# Fitting a nanobody to a Halomonas translation initiation inhibitor

The target, a translation initiation inhibitor from Halomonas: MVIDDHYVFISGLTVADLSNGHDAKGDIKEETRLVMRELERMLNQEEGSLADVVRVDIHLADLKGISAMDAIYSEFFGPGCYPARTCTESPSICGGSRLEITLMAKCVRDS

The starting nanobody: EVQLVESGGGVVQPGGSLRLSCVASRITVEYHTMAWYRQTPGNQRDWLATIYRDGYPLYADSVKGRFTVSRDNAKNTVYLQMNSLRPEDTALYYCRDNNYKYWGQGTLVTVSS

Folding the sequences together gives this model.
Amino acid sequence: MVIDDHYVFISGLTVADLSNGHDAKGDIKEETRLVMRELERMLNQEEGSLADVVRVDIHLADLKGISAMDAIYSEFFGPGCYPARTCTESPSICGGSRLEITLMAKCVRDS
Amino acid sequence: EVQLVESGGGVVQPGGSLRLSCVASRITVEYHTMAWYRQTPGNQRDWLATIYRDGYPLYADSVKGRFTVSRDNAKNTVYLQMNSLRPEDTALYYCRDNNYKYWGQGTLVTVSS
């Protein structure tokens, strides 16, 4: 995670990066849930939240999984509050994960 | 206008317990991600705990095992149960709505021998 005066940058996160991620590996819905929870936690540490996210890049091992991923992903945002997003297919994701998420959020300290 | 009102702060001896309450209006806590923070003078707010819409809790390492976040949807209230309190837990404690970025005014907890 990289922070400057204006933005917080979180490098690509997969369930392979999580201590509790092993059982979710291969399950696109659970991978999405665990990754999004960890992204929220990391932002919370900087007084932020997923509501501060302005850009999301998602890499899927298989684009056919996008609807399943979105069913979970959408639960983390309010209506009309979705960040700008690109979702692409990547043949190989670290640790054999089905999903990798990179994001950029506004830095919101003492607002 | 959304309001979050914290209560339950006070003076307690080391090793003691307190339960903080955060009563919300104009939002339904069941449908939001809610969090607890604390702040000492001159420092940034420290994240303590988050409770998701599905009730799943997350904790900062500094309080894991001692603090428990929960909620009562019928009372539209979020709780922070604080056990095994230490002098370094002395701070102003805030409730936050993570979805709309609203903060409460805080409730003071003092842990002193």

The site centered on a target helix carrying R37, E40, R41, N44 and Q45, followed by a loop with E47, G48 and S49. The target's E75 and F76 lay toward one end, and its D52 and R109 toward the other. The nanobody met this largely polar surface with its CDR2 and CDR3 loops and with framework residues Y37, Q44, R45 and W47.

All structures and outcomes here were computed, and none was checked by experiment. Each design was made from the best one so far, called the parent, and compared with it. Residues are numbered sequentially along each chain, not by an antibody scheme.

## CDR2 at the helix, CDR3 at the loop

The first design made the change Y56F in CDR2, where the tyrosine rested against the target's R37. The calculation had no preference between this and the parent, so the starting sequence stayed. The phenylalanine still lay against R37, although the binder's Y52 lost its hydrogen bond to that residue's backbone. The hydroxyl at position 56 appeared to be dispensable.

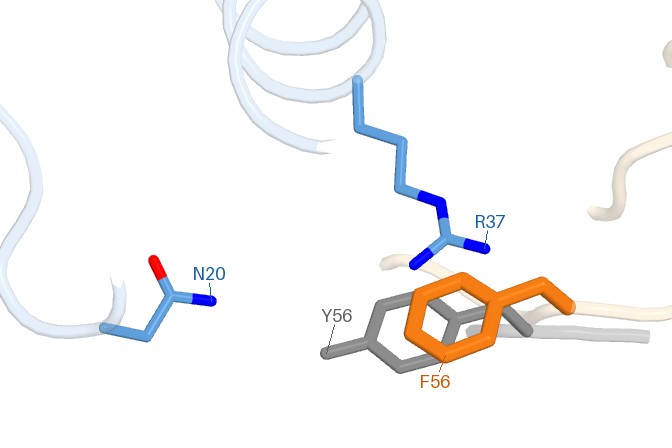
Y56F near the target's N20 and R37, with the old side chain in gray, the new one in orange and target residues in blue. Throughout, dashed lines are the polar contacts of just the one model drawn; the discussion ignores those that don't recur across predictions.

Next came Y56N together with R96H. Y56 lay on the target's R37, while R96, in CDR3, hydrogen-bonded to the backbone of the target's E47 and G48. The pair was disfavored, and the nanobody could not be placed reliably on the target. Both replacements were shorter and may have fallen out of reach of their partners, but their effects could not be separated.

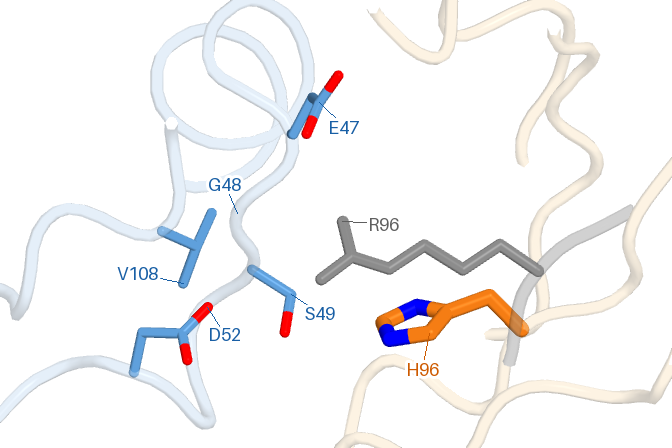
R96H beside the target's E47, G48, S49 and D52.

N98Y replaced a CDR3 asparagine that hydrogen-bonded to the target's N44 and sat against S49, bonding to it through the backbone. The calculation disfavored this change. The tyrosine kept a bond to N44, and the binder's L58 and Y59 gained contacts with the helix, but the bond to S49 disappeared. So did those from the binder's Y52 to the target's R37 and from R96 to G48, suggesting that making room for the ring disturbed several backbone interactions.

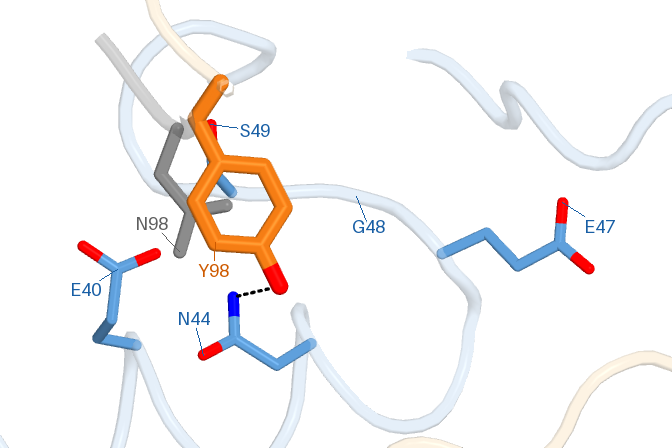
N98Y among the target's E40, N44, G48 and S49.

R96Y put an aromatic ring in place of the arginine that reached the target backbone at E47 and G48. It was strongly disfavored, and no dependable complex emerged. Arginine can donate several hydrogen bonds from the end of a flexible arm, an arrangement that tyrosine probably could not reproduce.

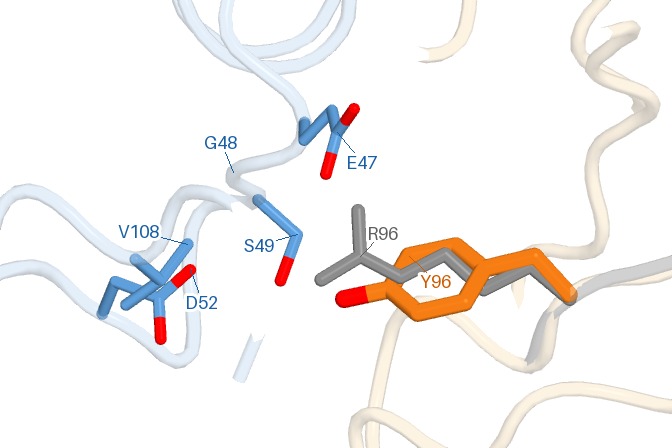
R96Y overlaid on the parent's pose, near the target's E47, G48 and S49.

## Charged and polar side chains in CDR2

D54E lengthened the binder's aspartate that formed a salt bridge with the target's R37. The parent was favored over this design. The salt bridge survived, and the binder's L58 came to rest on R37, but the glutamate also lay close to the target's E75. Repulsion between the two acids was a likely cost of the extra reach.

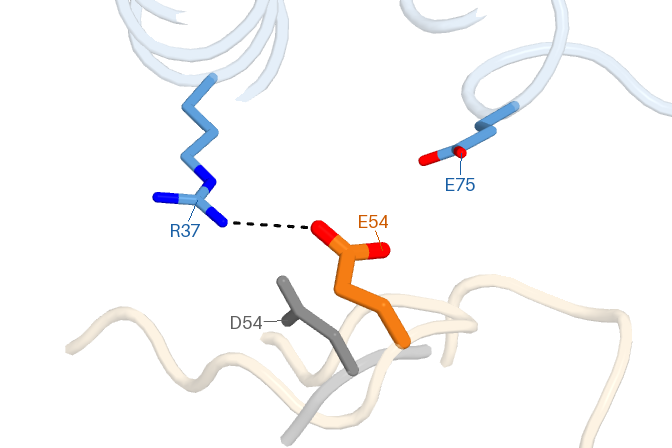
D54E with the target's R37 and E75.

At binder position 50, a threonine hydrogen-bonded to the target's N44, and T50R exchanged it for arginine. The calculation came down heavily against this design and gave no trustworthy binding arrangement. A long, positive side chain may have been hard to fit so close to the helix and to the target's R41.

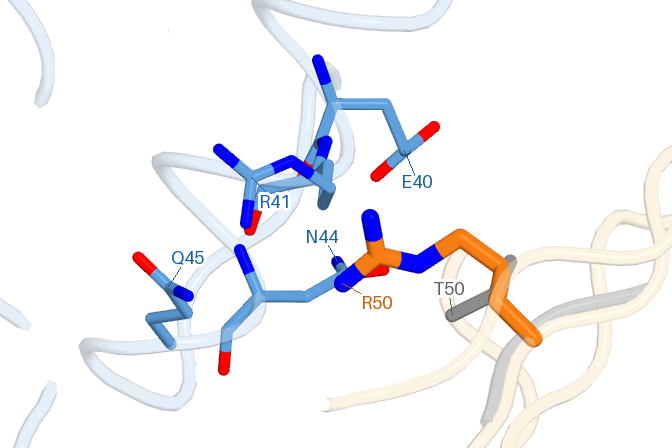
T50R superimposed on the parent's pose, with the target's E40, R41, N44 and Q45.

R53K swapped one positive residue for another where the binder leaned on the target's E75 and hydrogen-bonded to its backbone. The result was a draw, and the parent was retained. Lysine kept the backbone bond while losing the close packing. Elsewhere, the binder's W47 gained a bond to the target's N44, while its Y52 and K101 each gave up a contact. Either long hydrogen-bond donor seemed adequate at position 53.

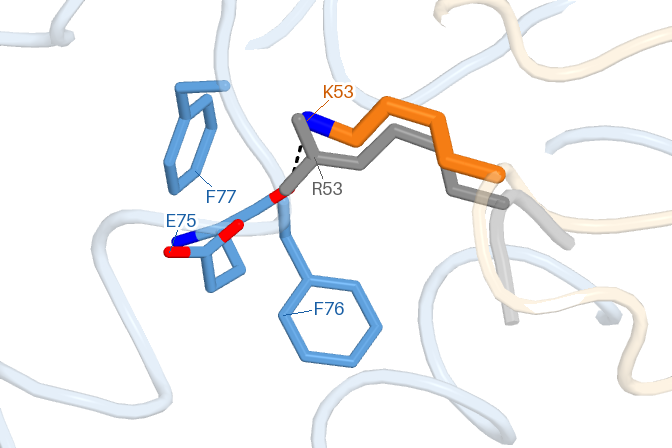
R53K next to the target's E75, F76 and F77.

T50S removed a methyl group from the threonine that bonded to the target's N44. This was disfavored by the calculation. Serine made the same bond, and the binder's Y37 and Y100 picked up contacts, but its Y52 no longer rested on the target's E40. Threonine's branch may have helped hold this part of CDR2 in position.

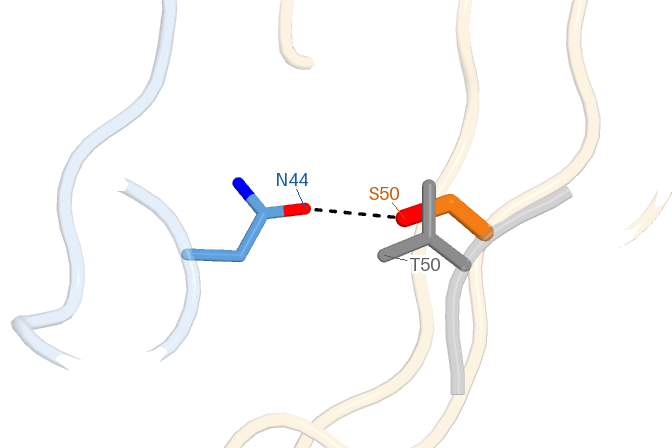
T50S facing the target's N44.

## Around the target's R37, R41 and E47

The next design combined L58N and R96S. The binder's L58 only grazed the target's R37 and R41, whereas R96 held the backbone of E47 and G48. The calculation disfavored the combination and left its placement uncertain. Serine was probably too short to do the arginine's job, although a contribution from L58N could not be excluded.

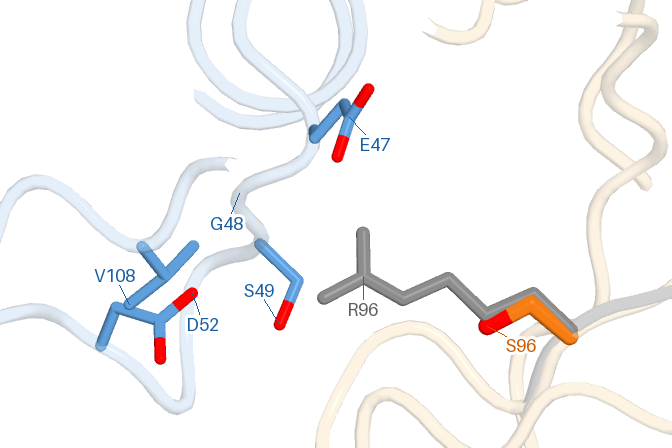
R96S laid onto the parent's pose, beside the target's E47, G48 and S49.

D54W traded the binder's salt bridge partner for the target's R37 for a large, neutral ring system. It was disfavored. The tryptophan settled against the target's E75, and the binder's L58 and W103 gained contacts. However, the salt bridge was gone, the binder's Y52 let go of R37, and its R45 lost a backbone bond to the target's E47. The added packing apparently did not repay those losses.

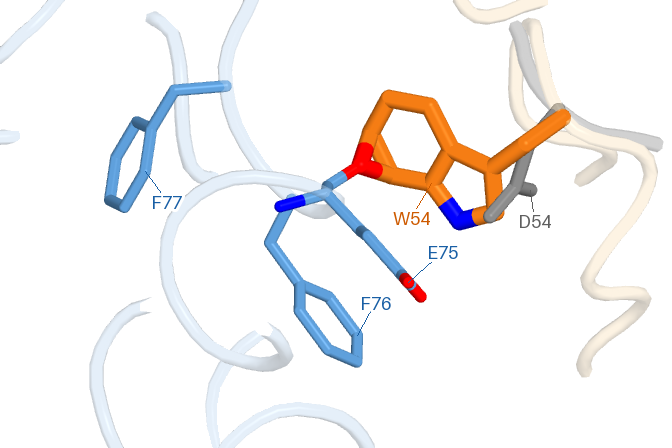
D54W with the target's E75, F76 and F77, the old binder overlaid on the new pose.

With L58Y, a tyrosine replaced the leucine that lightly brushed the target's R37 and R41. The calculation favored neither version, so the change was not kept. The ring lay against R41, and the binder's T33 met the target's E40. There seemed to be room for a larger residue here, but little to gain from filling it.

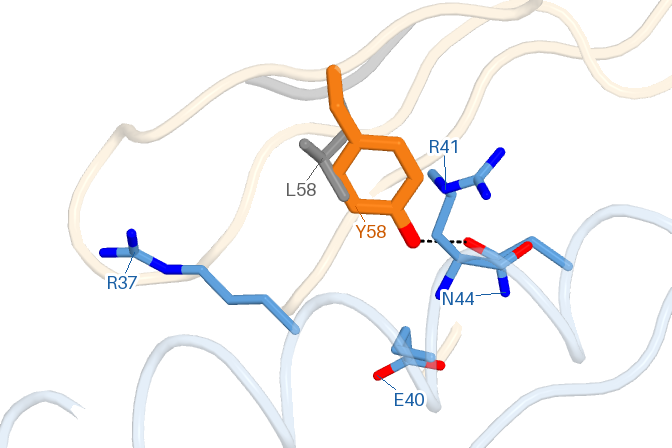
L58Y alongside the target's R37, E40, R41 and N44.

Y52K was then paired with R96Y. The binder's Y52 nestled among the target's R37, E40 and F76 and bonded to the R37 backbone, while R96 bonded to the target loop. This design was disfavored. The nanobody shifted, with K52 forming a salt bridge to E40 and Y96 hardly reaching the target's E47, and the binder's Q44, R45 and R53 all lost hydrogen bonds. Since R96Y had fared badly alone, the result could not be pinned on the lysine.

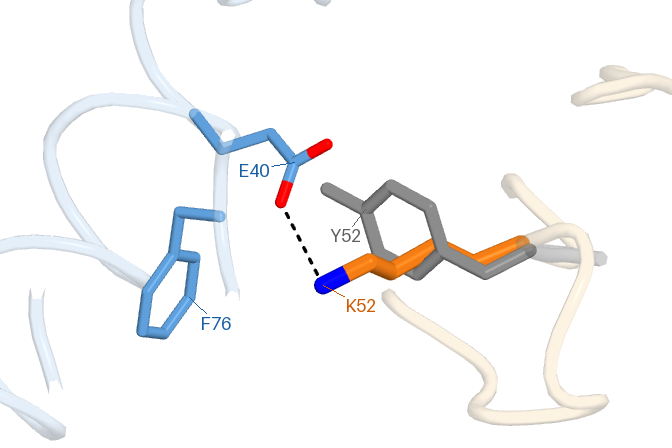
Y52K near the target's E40 and F76, with the old binder superimposed on the new pose.

## The edges of the interface

Y56W and K101R enlarged two binder residues: the ring on the target's R37, and the lysine that lay against the target's D52 in a salt bridge. The design came out level with the parent and was set aside. Both new residues kept their predecessors' contacts, which may explain the tie. The binder's Y59 and D61 also engaged the target's R41, while Y52 lost its bond to the R37 backbone.

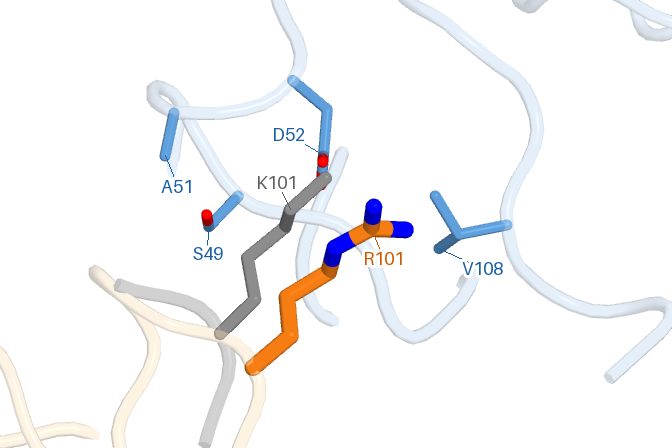
K101R with the target's S49, A51, D52 and V108.

T28S altered a CDR1 threonine that had no lasting contact with the target. The calculation was indifferent, and the parent stayed. Serine made no consistent contact either, so this position probably lay too far from the site for a methyl group to matter.

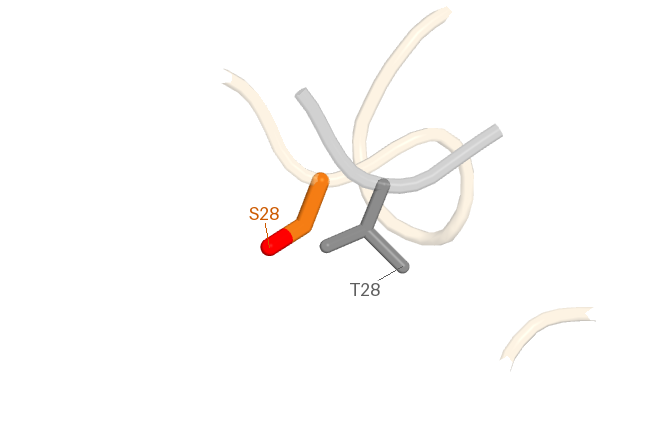
T28S, with no target residue near enough to be drawn.

L58E introduced a negative charge where the leucine skimmed the target's R37 and R41. It was strongly disfavored, and no reliable model of the complex resulted. An acid near two arginines might have been expected to form a salt bridge. Perhaps stripping water from the charge cost more than any pairing returned, but there were no dependable contacts to settle the question.

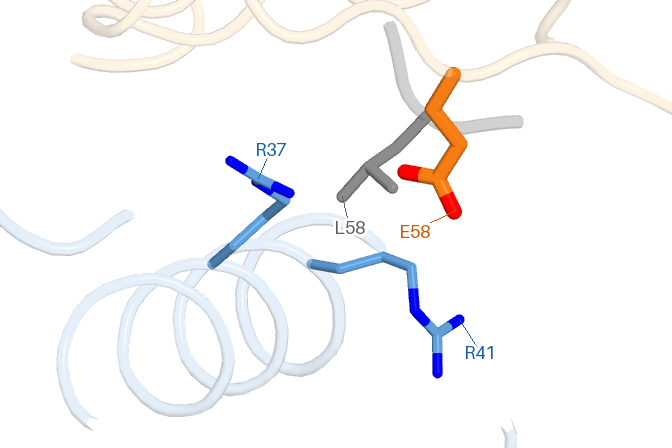
L58E near the target's R37 and R41.

L58V shortened the same leucine, at the fringe of the target's R37 and R41, to a valine. The calculation favored this design, and it became the new parent. Valine made only glancing contact with R41. The binder's T33 now rested on the target's E40, and R53 lost its bond to the target's E75 backbone.

These contacts did not explain the gain, since the T33 contact had also appeared with L58Y. One possibility is that valine, which branches close to the backbone and suits beta strands, steadied the end of CDR2.

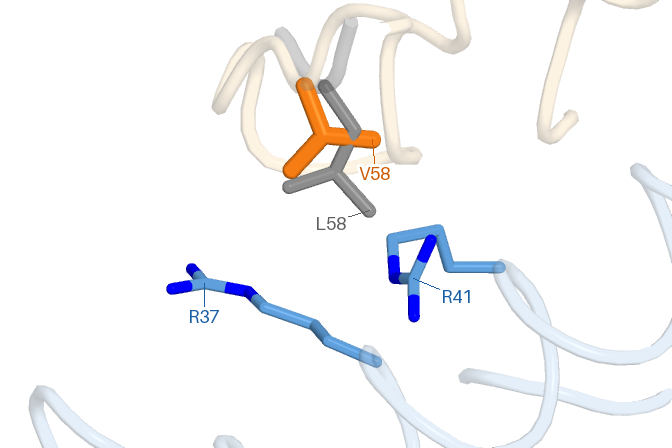
L58V beside the target's R37 and R41.

## The CDR2 face along the helix

With V58 in place, the next design added T50Q and Y56R, changing the threonine bonded to the target's N44 and the ring lying on its R37. The parent was favored by a wide margin. Glutamine still bonded to N44, and R56 found a salt bridge with the target's E30, but it also sat near the positive R37. Despite some new contacts elsewhere, the binder's Y37 and R45 lost interactions with the target's E47, and Y52 came off E40. Charge repulsion, crowding at position 50 or both could have been responsible.

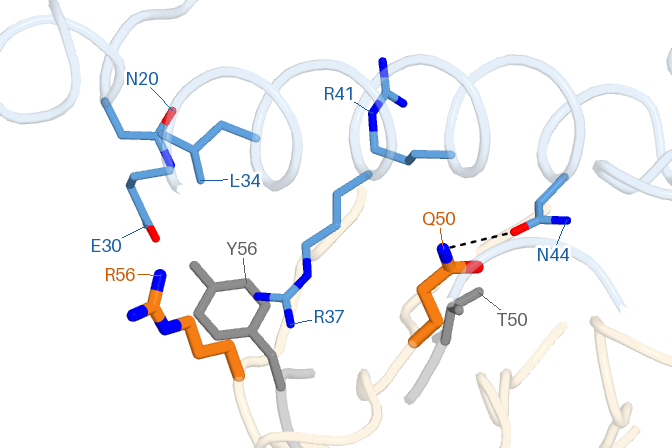
Y56R and T50Q with the target's E30, R37, R41 and N44.

Y52F and Y56H were also made on the V58 parent. The binder's Y52 touched the target's R37, E40 and F76 and bonded to the R37 backbone, and Y56 lay against R37 too. This pair was favored by the calculation, and both changes were kept. F52 preserved the packing without the hydrogen bond, H56 stayed on R37, and the binder's R53 regained its bond to the target's E75 backbone. Smaller aromatic side chains may have let CDR2 settle more comfortably, though neither change was tried alone.

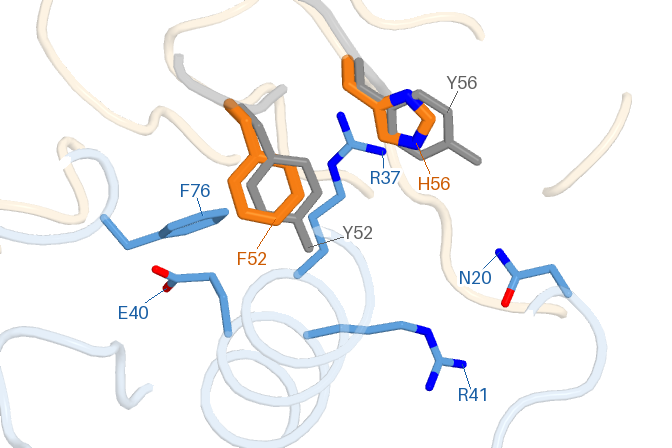
Y52F and Y56H among the target's R37, E40, R41 and F76.

## What this target wants from a binder

The best design overall carried Y52F, Y56H and L58V: EVQLVESGGGVVQPGGSLRLSCVASRITVEYHTMAWYRQTPGNQRDWLATIFRDGHPVYADSVKGRFTVSRDNAKNTVYLQMNSLRPEDTALYYCRDNNYKYWGQGTLVTVSS

The calculation strongly favored it over the starting nanobody, and its interface was predicted with confidence.

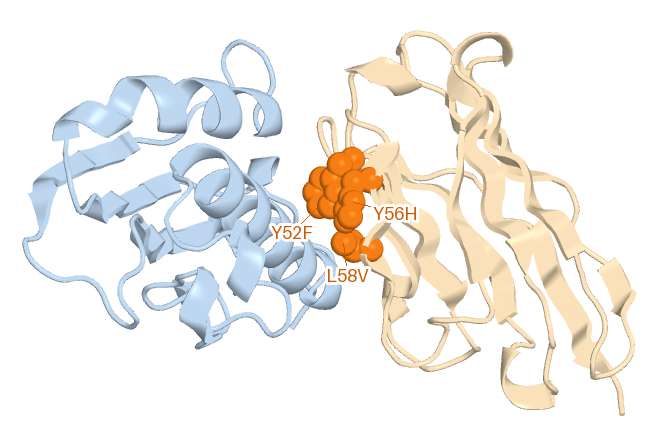
The whole final complex, with the target in pale blue, the binder in pale orange and the side chains changed by Y52F, Y56H and L58V as orange spheres.

The predictions favored keeping the binder's polar anchors. T50 bonded to the target's N44, D54 paired with R37, R96 held the backbone of E47 and G48, and N98 reached E40, N44 and S49. Every design that altered one of these four was disfavored, even by changes as mild as T50S and D54E. The binder's framework residues Y37, Q44, R45 and W47 also carried much of the interface, but were never varied.

Around the target's R37, the predictions favored aromatic rings at binder positions 52 and 56, with phenylalanine and histidine the best pair tried. Position 58 did best with a compact, hydrophobic valine. Designs with either lysine or arginine at binder positions 53 and 101, facing the target's E75 and D52, fared about equally.

The changes to avoid, by these predictions, were added bulk at binder positions 50, 54 and 98, loss of the arginine at 96, and new charges along the helix, such as arginine at 50 or glutamate at 58. A new salt bridge or extra packing was no guarantee of a better predicted interface. The favored designs trimmed side chains modestly and left the polar anchors in place.